Stepwise replacements in a nanobody modelled against a Rho termination factor N-terminal domain-containing protein

The target is a Rho termination factor N-terminal domain-containing protein from a marine sediment metagenome.

Target sequence: MELKATNREILDLGEGIGEFLEIEDLDVFFSWRLSSIAVVAEPKLKAFNETKRKLDAGYSEDNKDSKGKVVGQKVPPDKVNEWLEKTEVLLEAGVTFDNIGSIKLSELRKMSEEEGIPLSGKIIHLIRVVVVEDVDPVGGKEKKKPEEEKSRSARRTKAKEEKEE

Starting nanobody, 119 residues, numbered sequentially along the chain: QVQLAETGGGLVQPGGARTLSCAASESLLWFILAGWYRQAPGKPRELVAEITQFGFKDYGDSLKGRFTISRDNAANTVNLQMNNLAPEDTALYYCNADNLYSPGGLQYWGQGTQVTVSS

The predicted pose of the binder on its target:
């Protein structure tokens, strides 16, 4: 599907897919679809991480312990508000995908209710940007006309899995 | 503020295996990158492996295939599996993490754990 999202939503997606793929006994073809979504999202997530590193470098100073040893980096107190503002701008910036896979809400419900997969509300929220509602909210029935279903409800879902541990 | 504690170092025979673990005092989900560096005597510190909060992994050029990084969000650890160890892998191994949101700590380092591969 075509997708417009924020960096925040894509970060959530990456985290959610990572947690989802840690679930034991997940169906191998579904795992492949998740990994395929992650592969499509990866260049955008990597670009965000690189940009955030550069942003942080512009605001960082050495964080030293009581012995003067550098133990990390921090933002000076007088720059914190500016750093937070620029971080928020970066998180809310738009990201566009021409073709990314999606996950049907009915699939997630089946996994939880019928297959005993321990899906948390957190995982579902994190991946929300690729979740598609495929049921009528009232009565739980799919709204269906032959022509409408063929032309409007058909979605290309492409899953190509590349798993990393 | 955030503390990184490395474990799993020690003496290993050539061809042996070892797992290093880095435990964080706060959730590693707040870190955009976490990973392992090493420094052998007389050499600069070098990247061994890193993993993003999204699970994407990078390795030092000579280490891919022998070393595997992983992230355990439930245990709040970043782990390094090292296989087929050689004397050249002898070094002080450091955990490192980059923060997304905390201005008081953009980047953190552990104290290091020594891995020594005997000849």
């Amino acid at each position: 599907m075509e997708l417009k999202a924020t960096n925040r939503e894509i970060l959530d997606l990456g985290e959610g897919i990572g947690e989802f793929l840690e679930i034991e006994d997940l169906d191998v073809f579904f795992s492949w679809r998740l990994s395929s979504i992650a592969v499509v999202a990866e260049p955008k997530l990597k670009a965000f991480n690189e940009t955030k590193r550069k942003l942080d470098a512009g605001y960082s100073e050495d964080n030293k312990d009581s012995k003067g040893k550098v133990v990390g980096q921090k933002v000076p107190p007088d720059k914190v508000n500016e750093w937070l503002e620029k971080t928020e701008v970066l998180l809310e910036a738009g990201v566009t995908f021409d073709n990314i896979g999606s996950i049907k809400l009915s699939e997630l419900r089946k996994m939880s209710e019928e297959e005993g997969i321990p899906l948390s509300g957190k995982i579902i929220h994190l991946i929300r940007v690729v979740v598609v509602e495929d049921v009528d909210p009232v009565g739980g029935k799919e709204k269906k006309k032959p022509e409408e279903e063929k032309s409007r409800s058909a979605r290309r879902t492409k899953a190509k899995e590349e798993k990393e541990e | 503020q955030v503390q990184l504690a490395e474990t799993g170092g020690g003496l290993v025979q050539p061809g042996g295996a070892r797992t290093l673990s880095c435990a964080a005092s706060e959730s590693l989900l707040w870190f955009i990158l976490a990973g392992w560096y090493r420094q052998a005597p007389g050499k600069p510190r070098e990247l061994v492996a890193e993993i993003t909060q999204f699970g994407f992994k990078d390795y030092g050029d000579s280490l891919k295939g022998r070393f595997t990084i992983s992230r355990d969000n439930a245990a709040n650890t970043v782990n390094l599996q090292m296989n087929n160890l050689a004397p050249e892998d002898t070094a002080l191994y450091y955990c490192n993490a980059d923060n997304l949101y905390s201005p008081g700590g953009l980047q953190y380092w552990g104290q290091g754990t020594q891995v020594t591969v005997s000849s």

The complexes described here were modelled, and the effect of each replacement on binding was predicted from those models; nothing was measured.

The first step was D58E, a replacement in CDR2 of the starting nanobody. It is predicted to be tolerated, with no real change in binding, and the starting design remained the running best. The binder's D58 came only loosely near the target's K46, whereas E58 formed a salt bridge with it. The longer acidic side chain probably reaches the lysine better, but the added ion pair brought no predicted benefit.

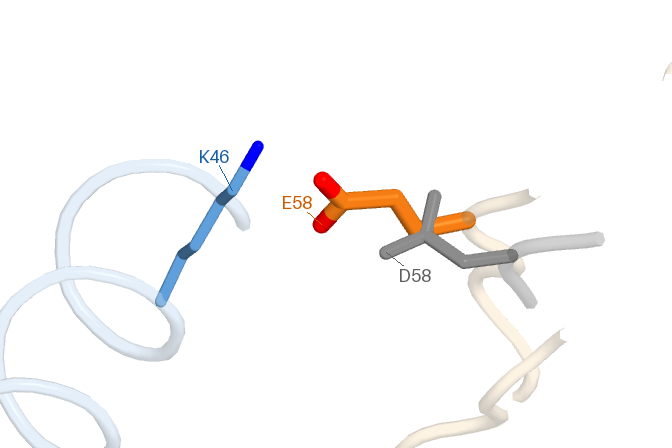
D58E in close-up, with the old side chain gray, the new one orange and the target's K46 blue. The close-ups each come from a single predicted structure, whose polar contacts are dashed; the text goes by what most predictions agree on, which may be fewer bonds.

Y101S, in CDR3, was tested on the same starting design. It is computed to be unfavorable, a plain loss, and was not kept. Y101 had hydrogen-bonded to the target's R8 and packed against L91. With S101 the model gave no reliable placement at the interface, so its new contacts cannot be read. Serine is small and has no aromatic ring, which likely leaves it unable to replace the tyrosine's contact with L91.

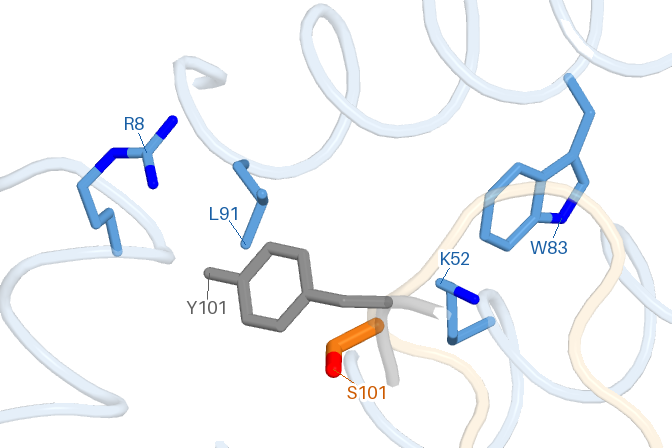
Y101S laid onto the earlier design's pose, with the target's R8, K52, W83 and L91.

Two replacements were then made together, L33K in CDR1 and L106N in CDR3. The pair is predicted to be damaging, by a plain margin, and the running best was unchanged. L33 had packed on the target's R53. L106 had packed on D56, S60, Q73, K74, V75 and W83, and had paired backbone to backbone with Q73. No trustworthy pose was obtained for either new residue. Placing a lysine near R53 may bring like charges together, and asparagine is a poorer apolar partner than leucine, but the two effects were not separated.

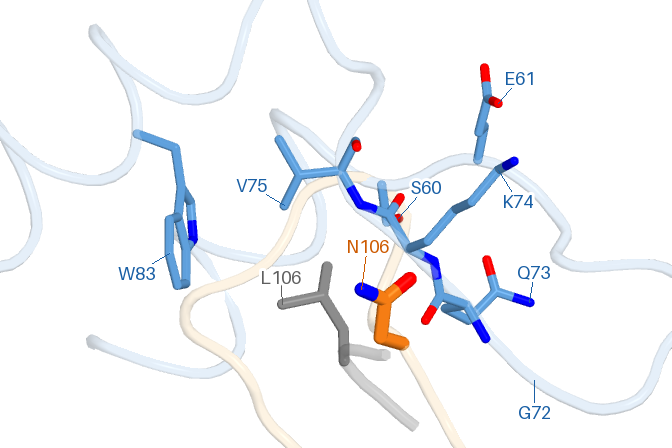
L106N laid onto the earlier design's pose, with the target's S60, E61, G72, Q73, K74, V75 and W83.

The next step was G105D, in CDR3. This replacement is predicted to be tolerated, leaving binding about level, and it was not carried forward. G105 had lain close to the target's Q73 and K74 without firm contact; D105 lay equally loosely near N63 and Q73. Elsewhere, the binder's L29 gained packing on E19, F54 on A41 and N73 on E22. The new acidic group made no salt bridge with K74, which may be why its charge brought no advantage.

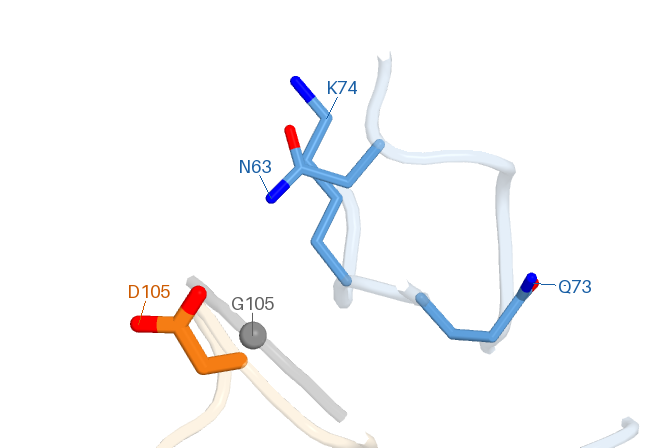
G105D in close-up, with the target's N63, Q73 and K74.

D98E and L100V, both in CDR3, were introduced as a pair. Together they are computed to be favorable, a large predicted gain, and both were carried into a new running best. D98 had formed a salt bridge with the target's R53, and E98 kept it. L100 had packed on F48 and K52; V100 packed on L11, F48 and L91, while its backbone hydrogen bond to K52 persisted. L29 gained packing on G18 and E19, and I32 on F48, while Q107 lost packing on Q73. The more apolar surroundings of V100 may have helped, but the pair was never split, so neither replacement can take the credit.

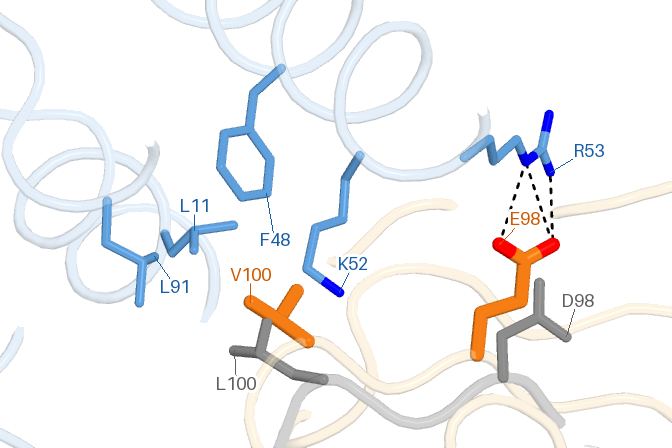
L100V and D98E in close-up, with the target's L11, F48, K52, R53 and L91.

On this new background, Y108R was tried in CDR3. It is predicted to be strongly damaging, and Y108 was retained. The tyrosine had only light contact with the target's V71 and G72, and R108 had similarly light contact with N63, V71 and G72. Around it, T52 gained a hydrogen bond to E42 and Q107 regained packing on Q73, but L29 lost G18 and I32 lost L11 and L45. The local contacts do not explain so large a loss; the weakened apolar packing of I32 is at most a partial clue.

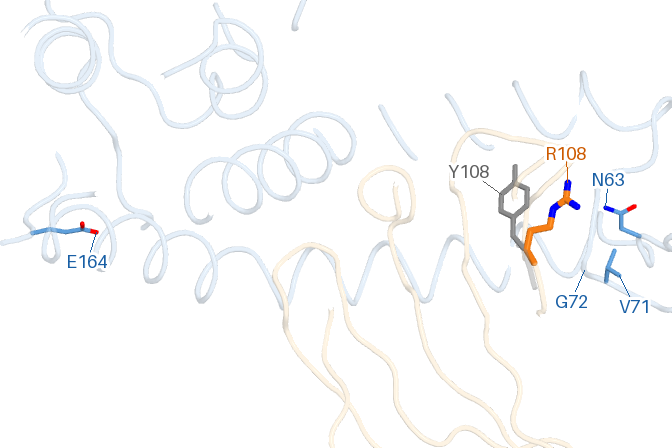
Y108R in close-up, with the target's N63, V71, G72 and E164.

Q53L in CDR2 was combined with P103K in CDR3. The combination is predicted to be severely damaging, and neither replacement was kept. Q53 had packed on the target's G14. P103 had packed on V75, V80 and W83, with a backbone-to-backbone hydrogen bond to V75. The model no longer placed either position with confidence. A charged lysine suits the apolar surroundings of P103 poorly and is a plausible cause, although this pair alone cannot assign the loss.

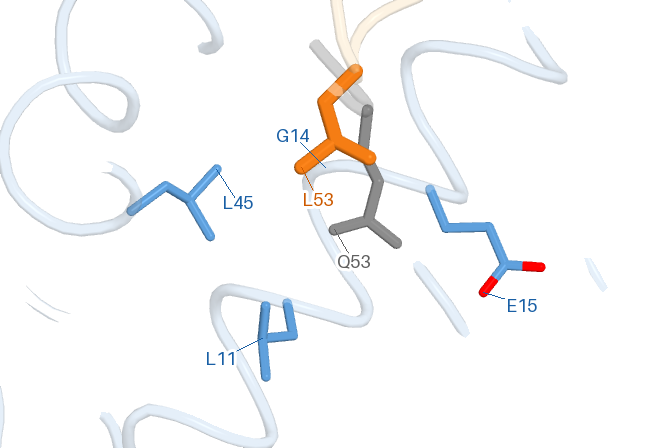
Q53L in close-up, with the target's L11, G14, E15 and L45.

F54Y, also in CDR2, changed one aromatic residue into another. It is computed to be highly unfavorable, and F54 stayed. This phenylalanine had packed among the target's I10, L13, G14, A38, A41, E42 and L45, a largely apolar set of neighbors. The variant yielded no dependable pose from which to read the contacts of Y54. The likeliest reason is the tyrosine's extra hydroxyl, which adds both size and polarity at a place already lined with apolar side chains.

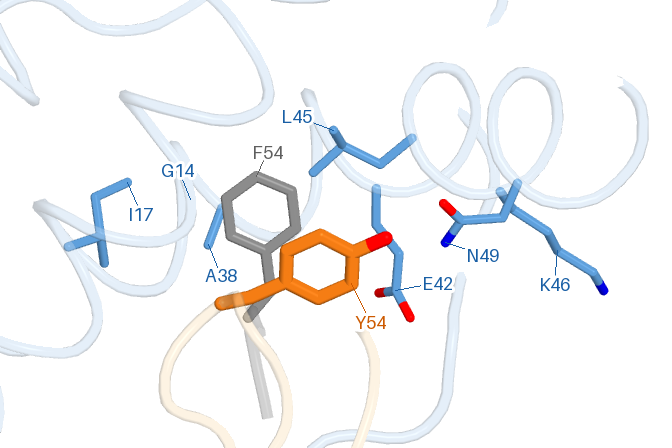
F54Y in close-up, with the target's G14, I17, A38, E42, L45, K46 and N49.

E26K and I32S, both in CDR1, were made together. They are predicted to be damaging, a plain loss, and the running best stood. E26 had no lasting contact with the target, and neither did K26. I32 had packed on L11, L45, F48 and N49, whereas S32 only came near L11 and N49. Losing a large apolar side chain next to L11, L45 and F48 probably accounts for much of the deficit, though E26K was not tested separately.

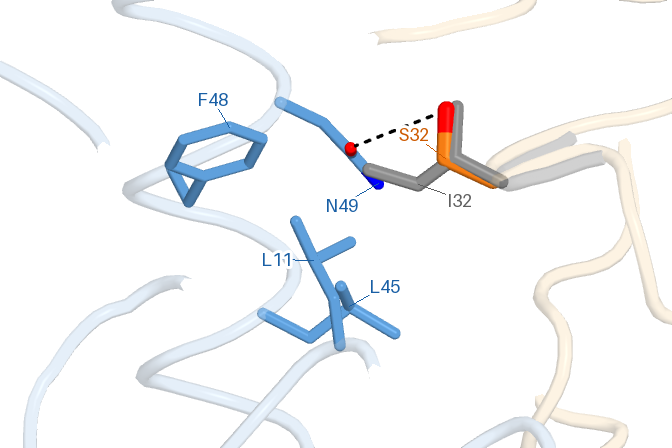
I32S in close-up, with the target's L11, L45, F48 and N49.

T52N and Q53L, neighbors in CDR2, were then replaced together. The pair is predicted to be advantageous, a plain gain, and both residues joined the running best. T52 had packed on the target's L45; N52 kept that contact and added a hydrogen bond to E42. Q53 had packed on G14, while L53 packed on both L11 and G14. In exchange, I32 lost packing on L11, L45 and F48. An added polar contact and a more apolar residue beside L11 could each have contributed, but their shares are unknown. Q53L had previously appeared with P103K in a damaging pair, so its effect evidently depends on what accompanies it.

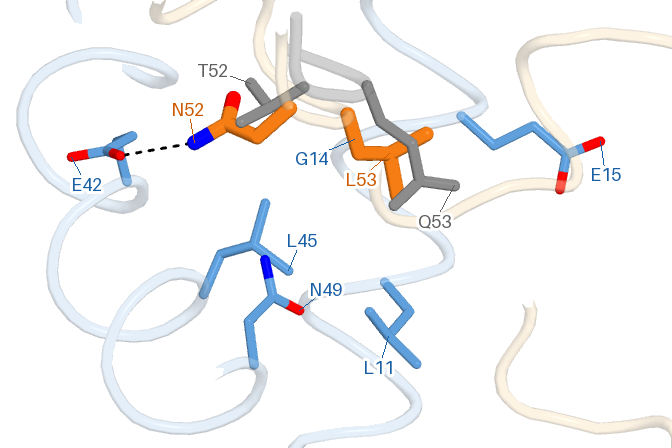
Q53L and T52N in close-up, with the target's L11, G14, E15, E42, L45 and N49.

L33Q in CDR1 was paired with Q107G in CDR3. This pair is computed to be strongly unfavorable, and the running best was left as it was. L33 had only brushed the target's N49 and R53, while Q33 hydrogen-bonded to both. At position 107, the backbone-to-backbone hydrogen bond with Q73 survived the change to glycine. The listed contacts therefore do not explain the loss. Glycine's lack of a side chain and greater flexibility might matter, but this is only a possibility.

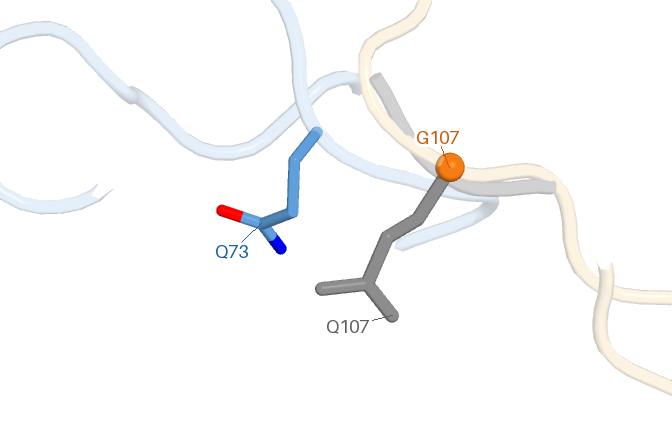
Q107G in close-up, with the target's Q73.

L33Q was next made alone on the same running best. By itself it is predicted to be advantageous, a plain gain, and it was carried forward. Q33 hydrogen-bonded to the target's N49, where L33 had made only slight contact with N49 and R53. L29 also gained packing on E15, and I32 regained L11 and L45. A polar side chain probably suits these polar neighbors better than leucine. Because L33Q is favorable alone, the damage seen in the preceding pair points to Q107G, at least in that company.

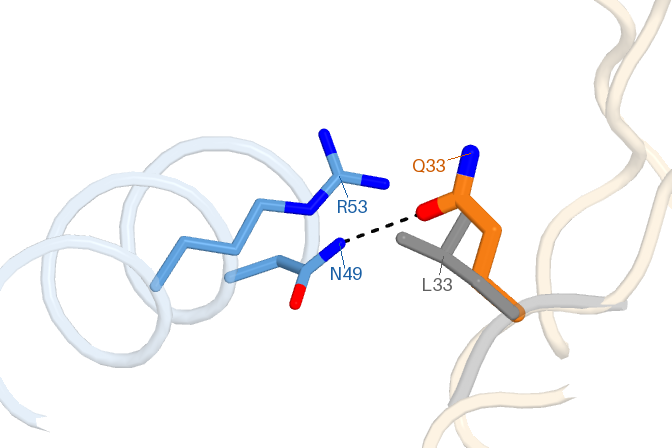
L33Q in close-up, with the target's N49 and R53.

N99T and G104T, both in CDR3, formed another pair. Together they are predicted to be tolerated, with binding about unchanged, and neither was adopted. N99 had lain near the target's K52 and D56, and T99 stayed near K52 only. G104 and T104 both sat loosely beside N63, Q73 and K74. L29 lost packing on E15, and V100 lost packing on L91. Since neither position held a firm contact before or after, a small predicted effect is unsurprising.

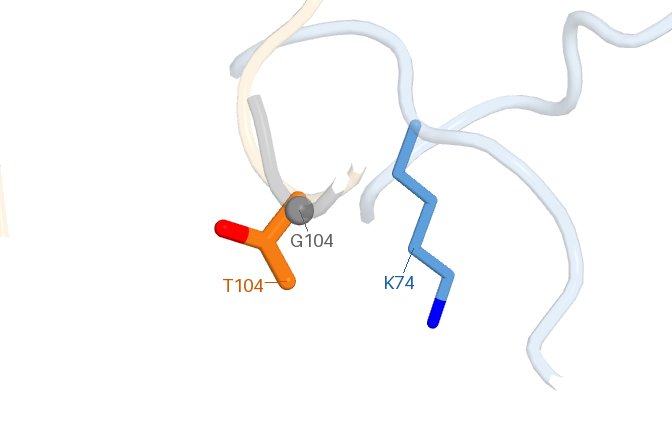
G104T in close-up, with the target's K74.

P103R, in CDR3, was tested alone. It is predicted to be severely damaging, and P103 was kept. The proline had packed on the target's V75, V80 and W83 and shared a backbone-to-backbone hydrogen bond with V75; R103 held no lasting contact with the target. F56 gained packing on A38, while L29 lost E15 and V100 lost L91. A bulky, charged arginine is probably a poor match for this mostly apolar site. That reading also fits the earlier pair containing P103K.

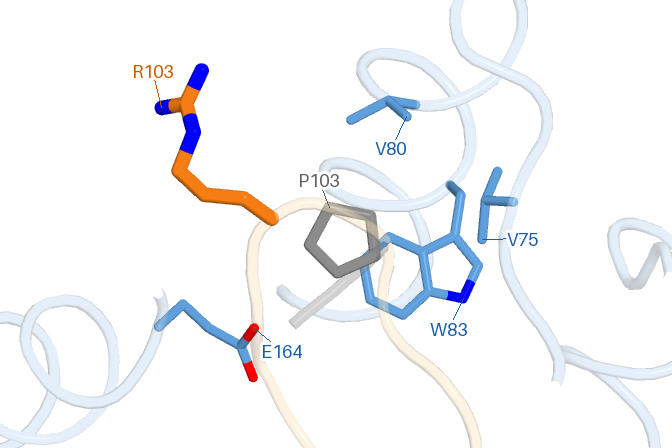
P103R in close-up, with the target's V75, V80, W83 and E164.

G105N and Q107N, again in CDR3, were made as a pair. They are computed to be neutral overall, and the running best did not change. G105 had only skimmed the target's Q73 and K74, whereas N105 hydrogen-bonded to N63. Q107 had paired through its backbone with the backbone of Q73; N107 instead used its side chain to hydrogen-bond to that backbone, and packed on Q73. V100 lost packing on L91, and W109 lost a hydrogen bond to Q73. The new polar contacts may simply have been offset by these losses.

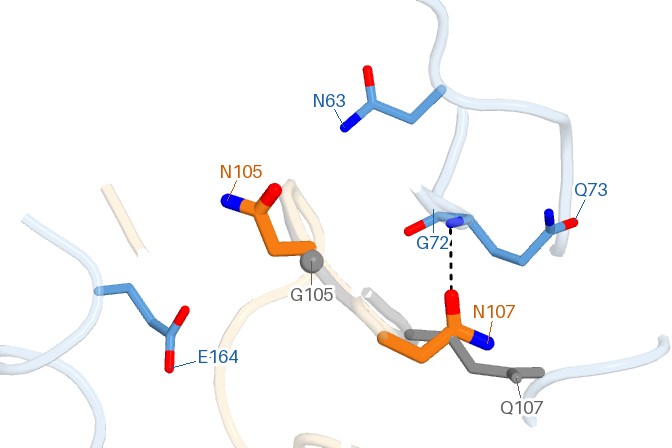
Q107N and G105N in close-up, with the target's N63, G72, Q73 and E164.

L106P, in CDR3, was a single replacement. It is predicted to be strongly damaging, and L106 remained. The leucine had packed on the target's D56, S60, Q73, K74, V75 and W83 and paired backbone to backbone with Q73. P106 kept only the packing on D56, S60 and Q73. L53, F54 and F56 each gained a contact, on E15, I17 and A38 respectively, while I32 lost L45, V100 lost L11 and P103 lost V75. Proline's smaller side chain and restricted backbone likely explain part of the loss.

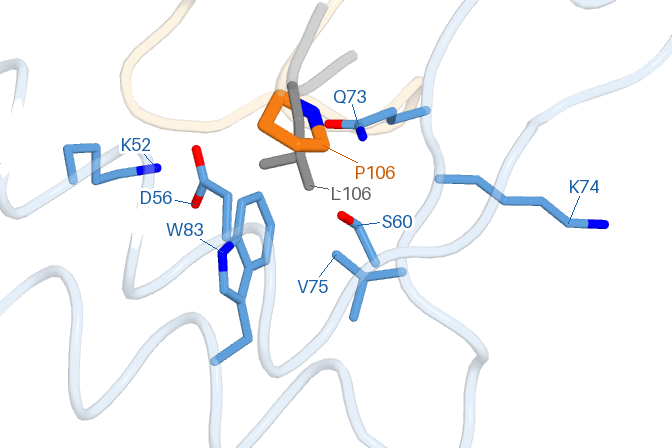
L106P in close-up, with the target's K52, D56, S60, Q73, K74, V75 and W83.

G104T and Q107N, both in CDR3, were combined. The pair is predicted to be tolerated, with no clear change, and was not carried forward. T104 stayed in loose contact with the target's N63, Q73 and K74, as G104 had. N107 retained the backbone pairing with Q73 and added both packing and a side-chain hydrogen bond to that residue's backbone. L29 lost E15, V100 lost L91 and W109 lost its hydrogen bond to Q73. As with the previous Q107N pair, gains at Q73 may have been balanced by losses elsewhere.

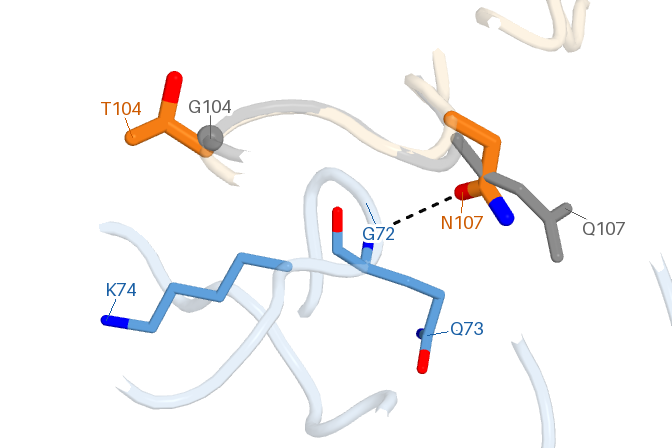
Q107N and G104T in close-up, with the target's G72, Q73 and K74.

The overall best design was therefore the starting nanobody carrying L33Q, T52N, Q53L, D98E and L100V, with a large predicted gain over the start.

Final design: QVQLAETGGGLVQPGGARTLSCAASESLLWFIQAGWYRQAPGKPRELVAEINLFGFKDYGDSLKGRFTISRDNAANTVNLQMNNLAPEDTALYYCNAENVYSPGGLQYWGQGTQVTVSS

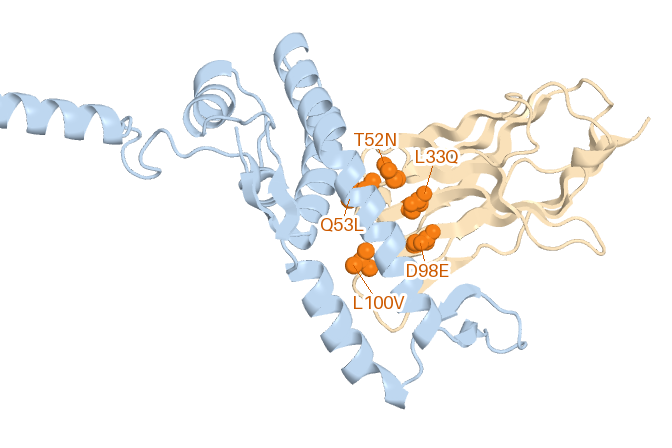
The whole final complex, with the target pale blue, the binder pale orange and the side chains that differ from the start shown as orange spheres.

The predictions favor a binder that fills two apolar areas of this target and places polar groups between and around them. At the first, formed by I10, L11, L13, A38, L45, F48 and L91, F54 should stay phenylalanine, since even tyrosine was strongly unfavorable. Position 32 appears to need a large apolar side chain, although I32S was tested only alongside E26K. Valine at 100 and leucine at 53 fit here within favorable pairs, and Y101 is better kept than cut to serine. At the second, around V75, V80 and W83, P103 and L106 carry the contact. Arginine at 103 and proline at 106 were each strongly damaging alone, and the less certain paired tests of P103K and L106N point the same way.

Among the polar positions, glutamine at 33 is supported by its own test, beside N49. An acidic residue at 98 keeps the salt bridge with R53, and asparagine at 52 can reach E42, though the benefit of each was seen only in a pair. More charge is not automatically better: the extra salt bridge from E58 to K46 brought no predicted gain. Positions 99, 104 and 105 tolerated the changes tried and offer little leverage. Position 107 accepted asparagine in two pairs, but glycine there is best avoided. Y108 should also be kept, even though its modelled contacts do not show why arginine is so costly.